A tryptophan on a helix of the target, a DsrE family protein from an unclassified Caproicibacterium, marked one side of the site addressed by an antibody Fv. All structures and binding effects described here were computed, and are plausible estimates rather than measurements.

Target sequence: MHLQVVFHVDEPEKWGLLLRNLQNLLRSSDAAAAAIEVVANGPAVSFYKVGRTDAAEHLQSLSKAGVRFCACENALRGMKISPTELLPFVQTVPSGVLELIWCQNHGFAYLKP

Starting Fv: VH: EVQLVESGGGLIQPGGSLRLSCAASGLSISRYHMHWVRQAPGKGLEWVSVLWYDGDTDYADSVKGRFTISRNNSKNTLYLQMNSLRAEDTAIYYCARQMNGALDSWGQGTLVTVSS VL: DIQMTQSPSSVSASVGDRVTITCRASQGIFRNLAWYQQKPGKAPQLLIYAAHYLQSGVPPRFSGSGSGTDFTLTITSLQPEDFASYYCQQDKGNQPATFGGGTKVEIK

This is the structural model for those sequences.
């Protein structure tokens, strides 16, 4: 069994629920080989800024556990956030929508808290 | 422009110690995961160690317990302390910055030769 | 540790040829894979991150594909400056990063 899941967040206030769901998934014995990605677009990308969130250590721990944290470049430009302002483990993608489409076309379950 | 410049390589006998430095400019090393990667003569790339931006470290099994990665943020310099050196540690040692999950900036490397 | 098996170990090719290099992970790494180019006497340079995104400044004749365990780097029209060694690397977080054994692309 190979879990593939992409979490989508576009509202800053939903990060707390997303992180709880992600933590619960990682406790599952099925998560050992899971492919897990988080795509933020819209205002939710601001959560990734250095100094913006008190969850940075938690995000780092999840990244070390294999979770891919992605920020939409279109959203970053809209929020006037430079990629160099982001936590160092955050990856940028050209379009959050296209990344979500790519994931779903490749068998990822889509979860939006 | 990001630049990484390694130094401190040289000839050393087995069992000896050596400290490598990687001086950075155009980036603050405290904000990024920083790596050491080595390449033995005529061989491929071998990951050695990472210093995560939050201060955590990880090492390849082949160097664990013998090598220590560290940094001095005020000097913007990454270090690799290498103890109990063995012939198989002979390589060019590169420092590199991680961005987008990959090593996007590399130094030119410094040669370490471990030979009696 | 995740083992990365890269093939072929070498290939002889002419300018204009299409070259394909493959990389296989011993366990699933999703898209946590990068490709590097290394010219003789030089440090490696990043070509592709996250399996298929081109690094800034990399010519579009390079492309990457794959996810999970099987990955491919393709050069669609080989140029003189592309004769080099190529390495894949997995970067799946809490695992020791590991490289493939390399592929030397030589002029023929």
């Amino acid at each position: 069994m190979h879990l593939q899941v992409v979490f989508h967040v576009d509202e800053p206030e939903k990060w707390g629920l997303l992180l709880r769901n992600l933590q619960n998934l990682l406790r599952s014995s099925d998560a050992a080989a899971a492919a897990i990605e988080v795509v933020a677009n819209g205002p939710a990308v601001s959560f990734y800024k250095v100094g913006r969130t008190d969850a940075a250590e938690h995000l780092q721990s999840l990244s070390k556990a294999g979770v891919r944290f992605c920020a939409c470049e279109n959203a970053l430009r809209g929020m006037k956030i430079s990629p160099t302002e982001l936590l160092p483990f955050v990856q940028t993608v050209p379009s959050g929508v296209l990344e979500l489409i790519w994931c779903q076309n490749h068998g990822f379950a889509y979860l939006k808290p | 422009e990001v630049q990484l410049v390694e130094s401190g390589g040289g000839l050393i006998q087995p069992g000896g110690s050596l400290r490598l430095s990687c001086a950075a400019s155009g980036l603050s090393i405290s904000r990024y995961h920083m790596h050491w990667v080595r390449q033995a003569p005529g061989k491929g790339l071998e990951w050695v160690s990472v210093l995560w931006y939050d201060g955590d470290t990880d090492y390849a099994d082949s160097v664990k317990g013998r090598f220590t990665i560290s940094r001095n943020n005020s000097k913007n310099t990454l270090y690799l302390q290498m103890n109990s050196l063995r012939a198989e540690d002979t390589a060019i040692y590169y420092c590199a910055r991680q961005m987008n999950g990959a090593l996007d900036s590399w130094g030119q490397g410094t040669l370490v030769t471990v030979s009696s | 540790d995740i083992q990365m098996t890269q093939s072929p170990s070498s290939v002889s090719a002419s300018v204009g040829d299409r070259v394909t290099i493959t990389c296989r992970a011993s366990q699933g790494i999703f898209r946590n894979l990068a490709w590097y180019q290394q010219k003789p006497g030089k440090a490696p340079q990043l070509l592709i991150y996250a399996a298929h995104y081109l690094q800034s400044g990399v010519p579009p004749r390079f492309s990457g594909s794959g996810s999970g365990t099987d990955f491919t780097l393709t050069i669609t029209s080989l140029q003189p400056e592309d004769f080099a060694s190529y390495y894949c690397q997995q970067d799946k977080g809490n695992q020791p990063a590991t490289f493939g054994g390399g592929t030397k692309v030589e002029i023929k």

Numbering is sequential along each chain; binder residues carry VH or VL, and unprefixed residues belong to the target. Initially, VL loops gathered around that tryptophan, Trp102, while VH residues met Gln60, Lys64, Pro88, Phe89 and Thr92.

The variant VH Asp54→Asn/VL Phe30→Met was predicted to bind more tightly than the start. VH Asn54 gave up the aspartate's salt bridge with Lys64 and hydrogen-bonded to Gln60, while VH Asp58 replaced VH Asp56 as a partner for the lysine. VL Met30 kept Ala35 and Arg68, reached Ile36, and left Trp102 and Phe108. Neither swap could be credited alone, and both entered the current lead.

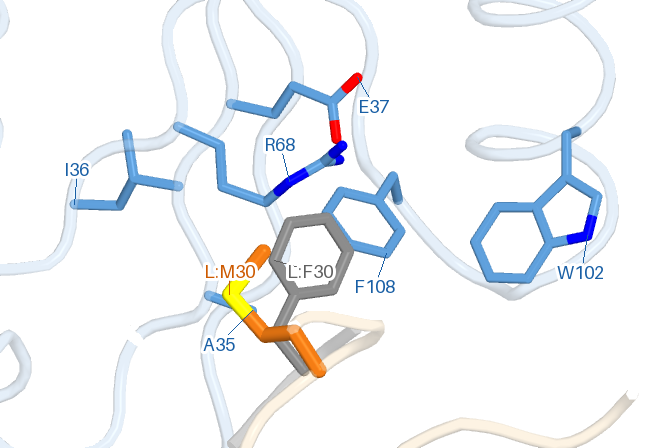
VL Phe30→Met near Ala35, Arg68, Trp102 and Phe108, with the old side chain gray, the new one orange and target residues blue. Throughout, dashed lines are the polar contacts of just the one model drawn; some don't hold up in repeat predictions, and the text doesn't count them.

With VL Met30→Trp, the modelled interaction got stronger. The indole retained Ala35, exchanged Ile36 and Arg68 for Trp102, Cys103, His106 and Phe108, and hydrogen-bonded to Glu37, which lost its salt bridge to VL Arg31. A broad ring bearing an NH donor probably suited this aromatic patch with an acidic rim. The swap was kept.

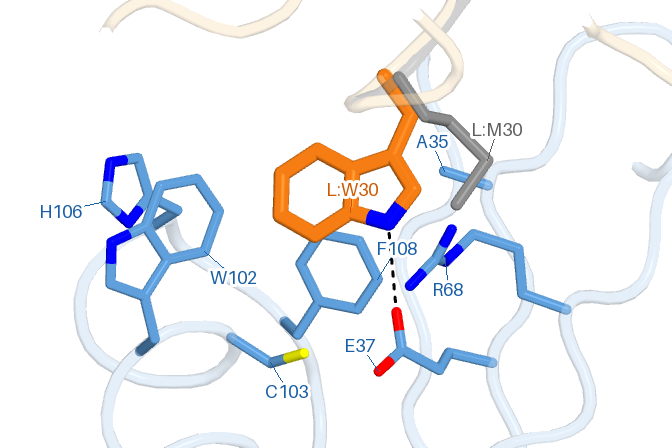
VL Met30→Trp among Ala35, Glu37, Trp102, Cys103, His106 and Phe108.

VH Tyr53→Ile/VL Gly93→Asn was predicted to destabilize the complex greatly. VH Tyr53 had rested against Gln60, Pro88 and Phe89, whereas VL Gly93 had only grazed Ser63, Lys64 and Gly66. The variant could not be placed reliably on the target, so lost aromatic packing and crowding at the glycine remained conjectures. Both swaps were dropped.

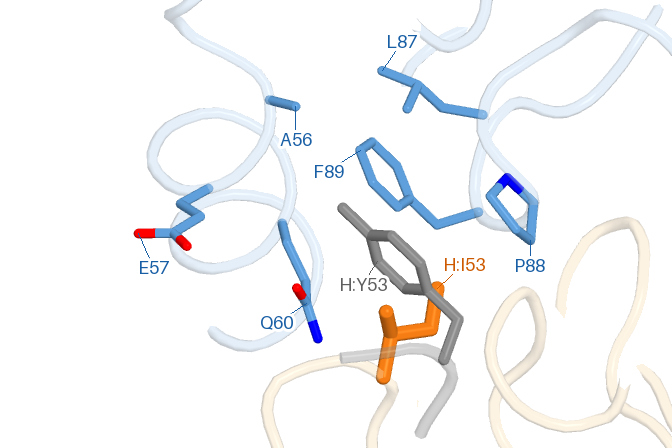
VH Tyr53→Ile, shown with Gln60, Pro88 and Phe89.

For VH Ile29→Val/VL Asn94→Trp, predicted binding was stronger. VL Trp94 preserved the asparagine's hydrogen bond to Ser63, lost the one to the Phe89 backbone, and spread across Gln60, Lys64 and Phe89. Meanwhile VH Trp52 left Lys64, and VH Asn100 gained a backbone hydrogen bond to Gln91. VH position 29 made no lasting contact in either form, so the tryptophan was the likelier contributor. This variant became the current lead.

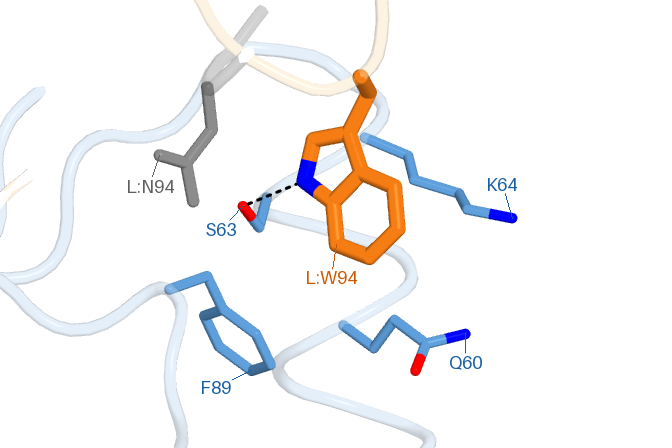
VL Asn94→Trp beside Gln60, Ser63, Lys64 and Phe89, with the old binder laid onto the new pose.

VH Met99→Arg left predicted binding essentially unchanged. The methionine had lain against Pro83 and Thr84, and the arginine found no steady partner, suggesting that this packing contributed little. The current lead stood.

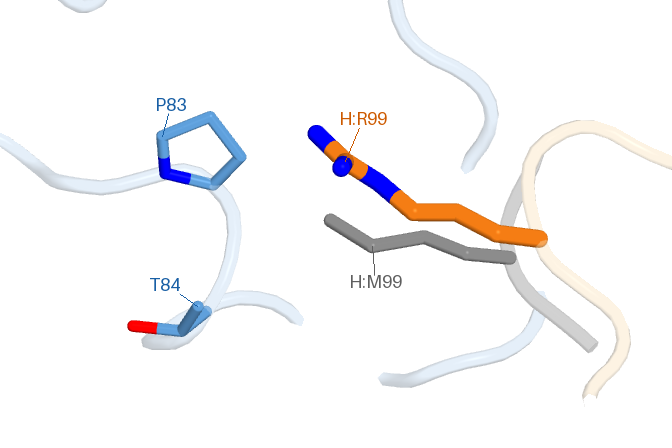
VH Met99→Arg near Pro83 and Thr84.

VL Gly93→Ala/VL Ala97→Pro made little difference to the modelled interaction. Neither position had engaged the target consistently; afterwards VL Ala93 merely brushed Ser63, and VL Pro97 stayed out of contact. Neither swap was retained.

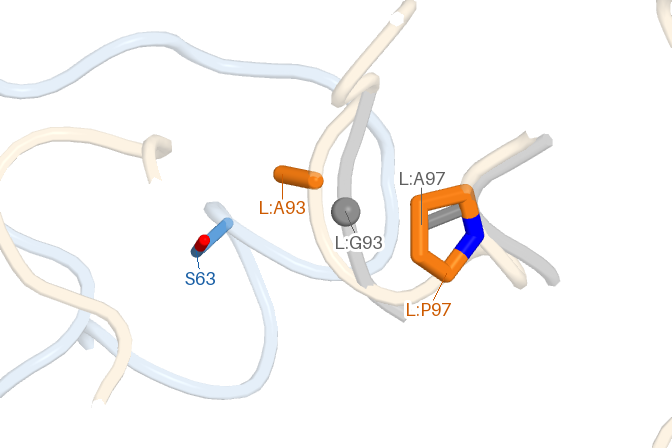
VL Gly93→Ala/VL Ala97→Pro, shown with Ser63.

The variant VH Met99→Arg/VL Trp94→Asn was predicted to bind far more weakly. VH Arg99 hydrogen-bonded to the Pro83 backbone, but VL Asn94 only skimmed Lys64, and hydrogen bonds from VH Tyr53 and VH Asn100 also disappeared. Since the arginine alone had been neutral, removal of the indole was the probable cause, perhaps because it had steadied the wider interface. The variant was discarded.

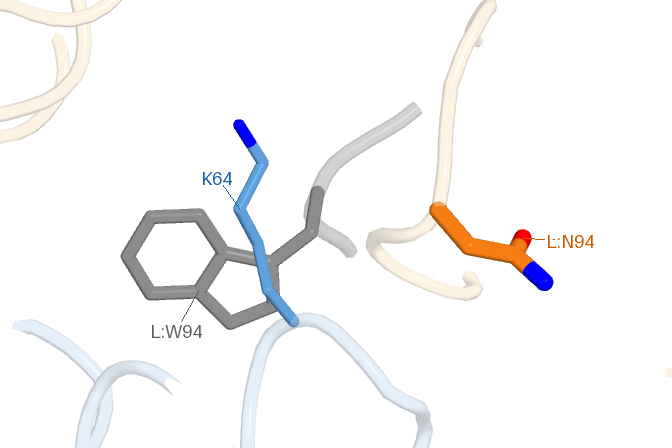
VL Trp94→Asn beside Lys64, with the old binder laid onto the new pose.

With VL Gly93→Ala alone, predicted binding stayed about level. The added methyl group again made only glancing contact with Ser63, so it seemed tolerated without being useful. The current lead kept its glycine.

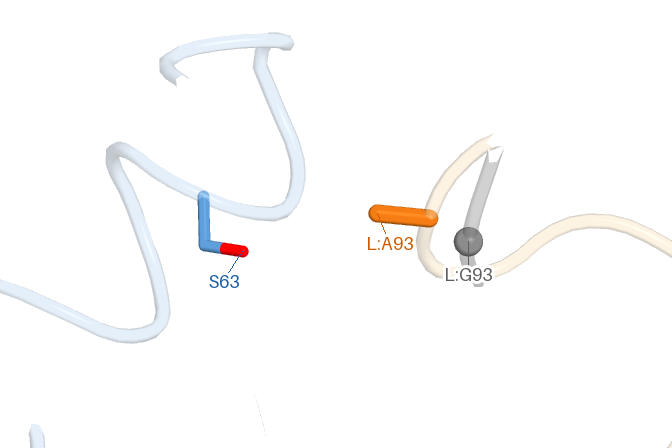
VL Gly93→Ala near Ser63.

VL Arg31→Phe/VL Tyr53→Met made the modelled interaction much weaker. VL Phe31 lay against Trp102 and Phe108 but could not reproduce the arginine's salt bridges to Glu37 and Glu99. VL Met53 kept Pro94 while losing Val93 and the tyrosine's hydrogen bond to Glu99. Stripping that glutamate of polar partners may have been costly, though the swaps were not separated. Neither was kept.

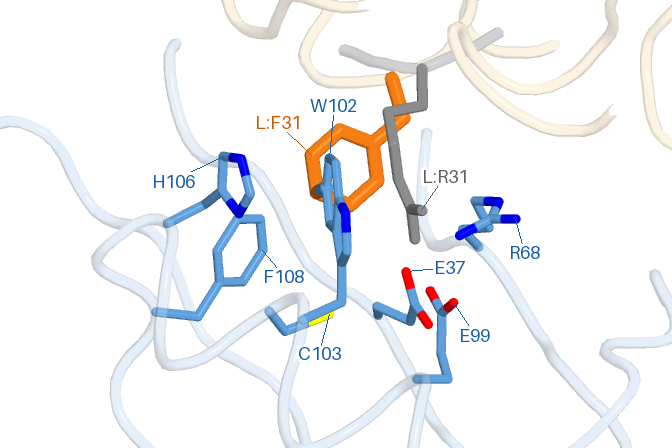
VL Arg31→Phe among Glu37, Arg68, Glu99, Trp102 and Phe108.

For VH Asn100→Ile/VL Tyr53→Phe, predicted binding was weaker. VH Ile100 retained the backbone hydrogen bond to Gln91 but lost the asparagine's bonds to Thr92. VL Phe53 still covered Val93 and Pro94, yet lacked a hydroxyl for Glu99. Either loss of polar pairing could have mattered, and the current lead was unchanged.

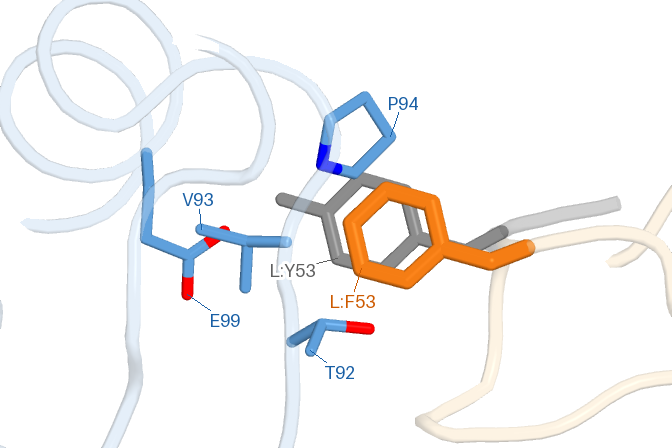
VL Tyr53→Phe beside Val93, Pro94 and Glu99.

VH Asn100→His/VL Trp94→Phe was predicted to destabilize the complex severely. VH His100 touched Thr92 without hydrogen-bonding to it. VL Phe94, smaller than tryptophan and lacking its donor, held only Lys64 and relinquished Gln60, Ser63 and Phe89. Generic ring packing apparently could not replace the original contacts, and the pair was set aside.

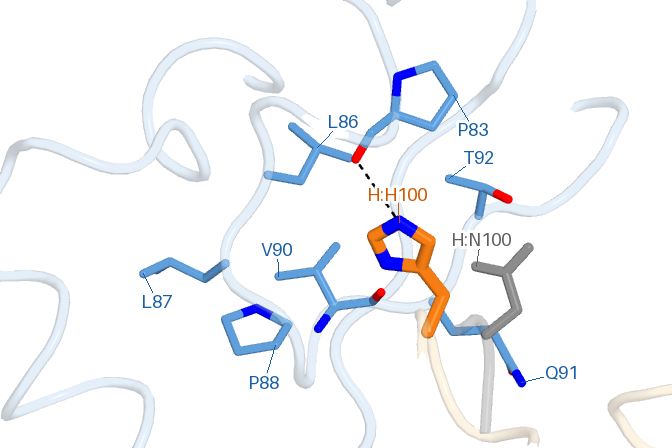
VH Asn100→His near Val90, Gln91 and Thr92.

VH Gly101→Ser had no appreciable effect on predicted binding. Serine, like glycine, scarcely reached Gln91, and its hydroxyl gained no target partner. It was not carried forward.

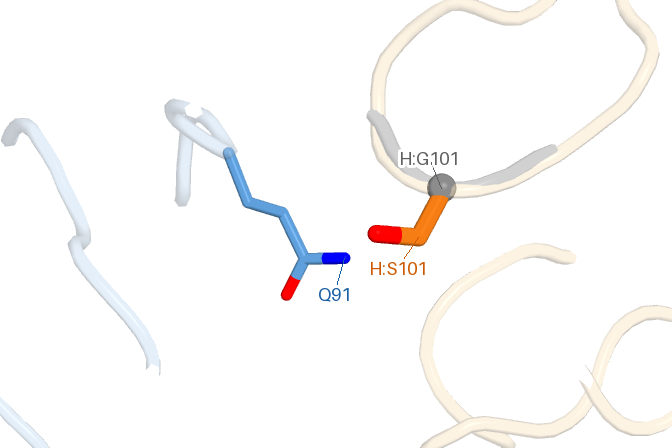
VH Gly101→Ser beside Gln91.

With VL Arg31→Lys/VL Asn32→Asp, the modelled interaction got weaker. VL Lys31 kept the salt bridge to Glu99, lost that to Glu37, and remained close to the like-charged Arg68. VL Asp32 turned a marginal contact with Arg68 into a salt bridge. This exchange of ion pairs did not clearly explain the decline, and the current lead stood.

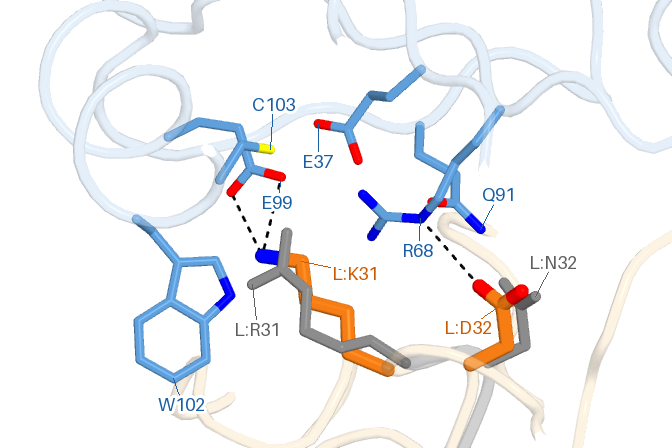
VL Arg31→Lys/VL Asn32→Asp among Glu37, Arg68, Glu99 and Trp102.

VH Tyr32→Trp/VL Arg31→Val was predicted to stabilize the complex. VH Trp32 settled onto Thr84 and Pro88, which the tyrosine had hardly reached. VL Val31 surrendered the salt bridges to Glu37 and Glu99, but nestled against Arg68 and Trp102 without placing a positive charge beside Arg68. Added packing, relieved repulsion or both may have outweighed the lost ion pairs. Both swaps entered the current lead.

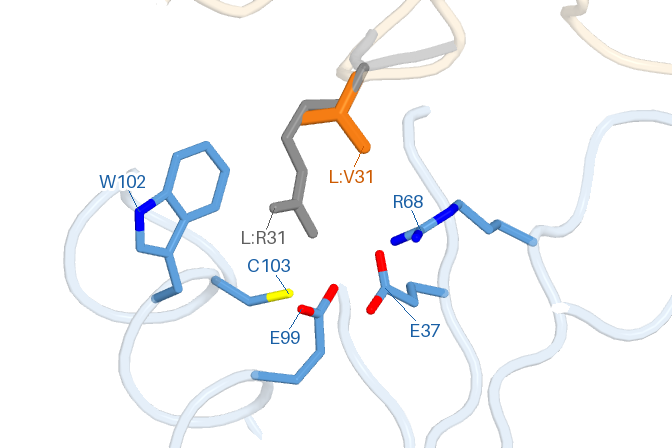
VL Arg31→Val among Glu37, Arg68, Glu99 and Trp102.

The variant VL Tyr53→Met/VL Gly93→Thr was predicted to bind more weakly. VL Met53 maintained contact with Val93 and Pro94 but offered Glu99 no hydrogen bond, while VL Thr93 traded faint contacts with Ser63 and Gly66 for one with Phe89. The missing hydroxyl fitted the earlier declines involving VL Tyr53, although that residue was never changed alone. Neither swap was adopted.

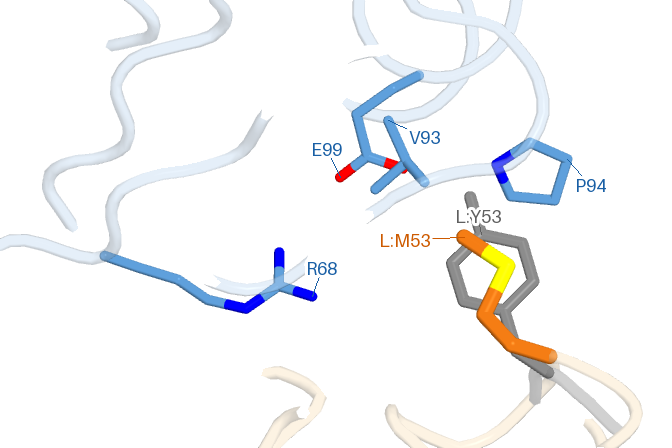
VL Tyr53→Met beside Val93, Pro94 and Glu99.

The best design overall carried VH Ile29→Val/Tyr32→Trp/Asp54→Asn and VL Phe30→Trp/Arg31→Val/Asn94→Trp. It was predicted to bind far more tightly than the start, through a confidently modelled interface.

Final Fv: VH: EVQLVESGGGLIQPGGSLRLSCAASGLSVSRWHMHWVRQAPGKGLEWVSVLWYNGDTDYADSVKGRFTISRNNSKNTLYLQMNSLRAEDTAIYYCARQMNGALDSWGQGTLVTVSS VL: DIQMTQSPSSVSASVGDRVTITCRASQGIWVNLAWYQQKPGKAPQLLIYAAHYLQSGVPPRFSGSGSGTDFTLTITSLQPEDFASYYCQQDKGWQPATFGGGTKVEIK

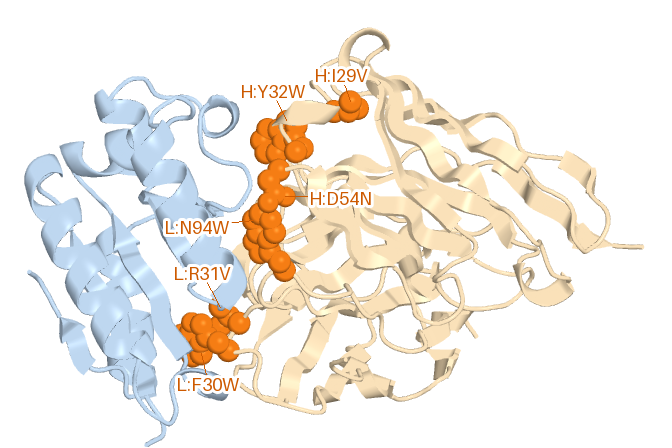
The whole final complex, with the target pale blue, the binder pale orange and side chains that differ from the start as orange spheres.

The predictions favored large aromatic side chains that could also donate a hydrogen bond. VL Trp30 joined the Trp102 patch to Glu37, and VL Trp94 covered Gln60, Lys64 and Phe89 while bonding to Ser63. Paired swaps gave less direct support to VH Tyr53 over Gln60, Pro88 and Phe89, VL Tyr53 at Glu99, and the small amide of VH Asn100 at Thr92. VH Trp32 on Thr84 and Pro88 was favored together with a compact, neutral VL Val31 beside Arg68.

The changes to avoid, by these predictions, were shrinking the aromatic anchors and removing the hydrogen-bonding groups of VL Tyr53 and VH Asn100. Alanine at VL 93, arginine at VH 99 and serine at VH 101 offered no gain. Salt bridges were a poor guide to predicted affinity, which more closely followed broad packing combined with well-placed neutral hydrogen bonds.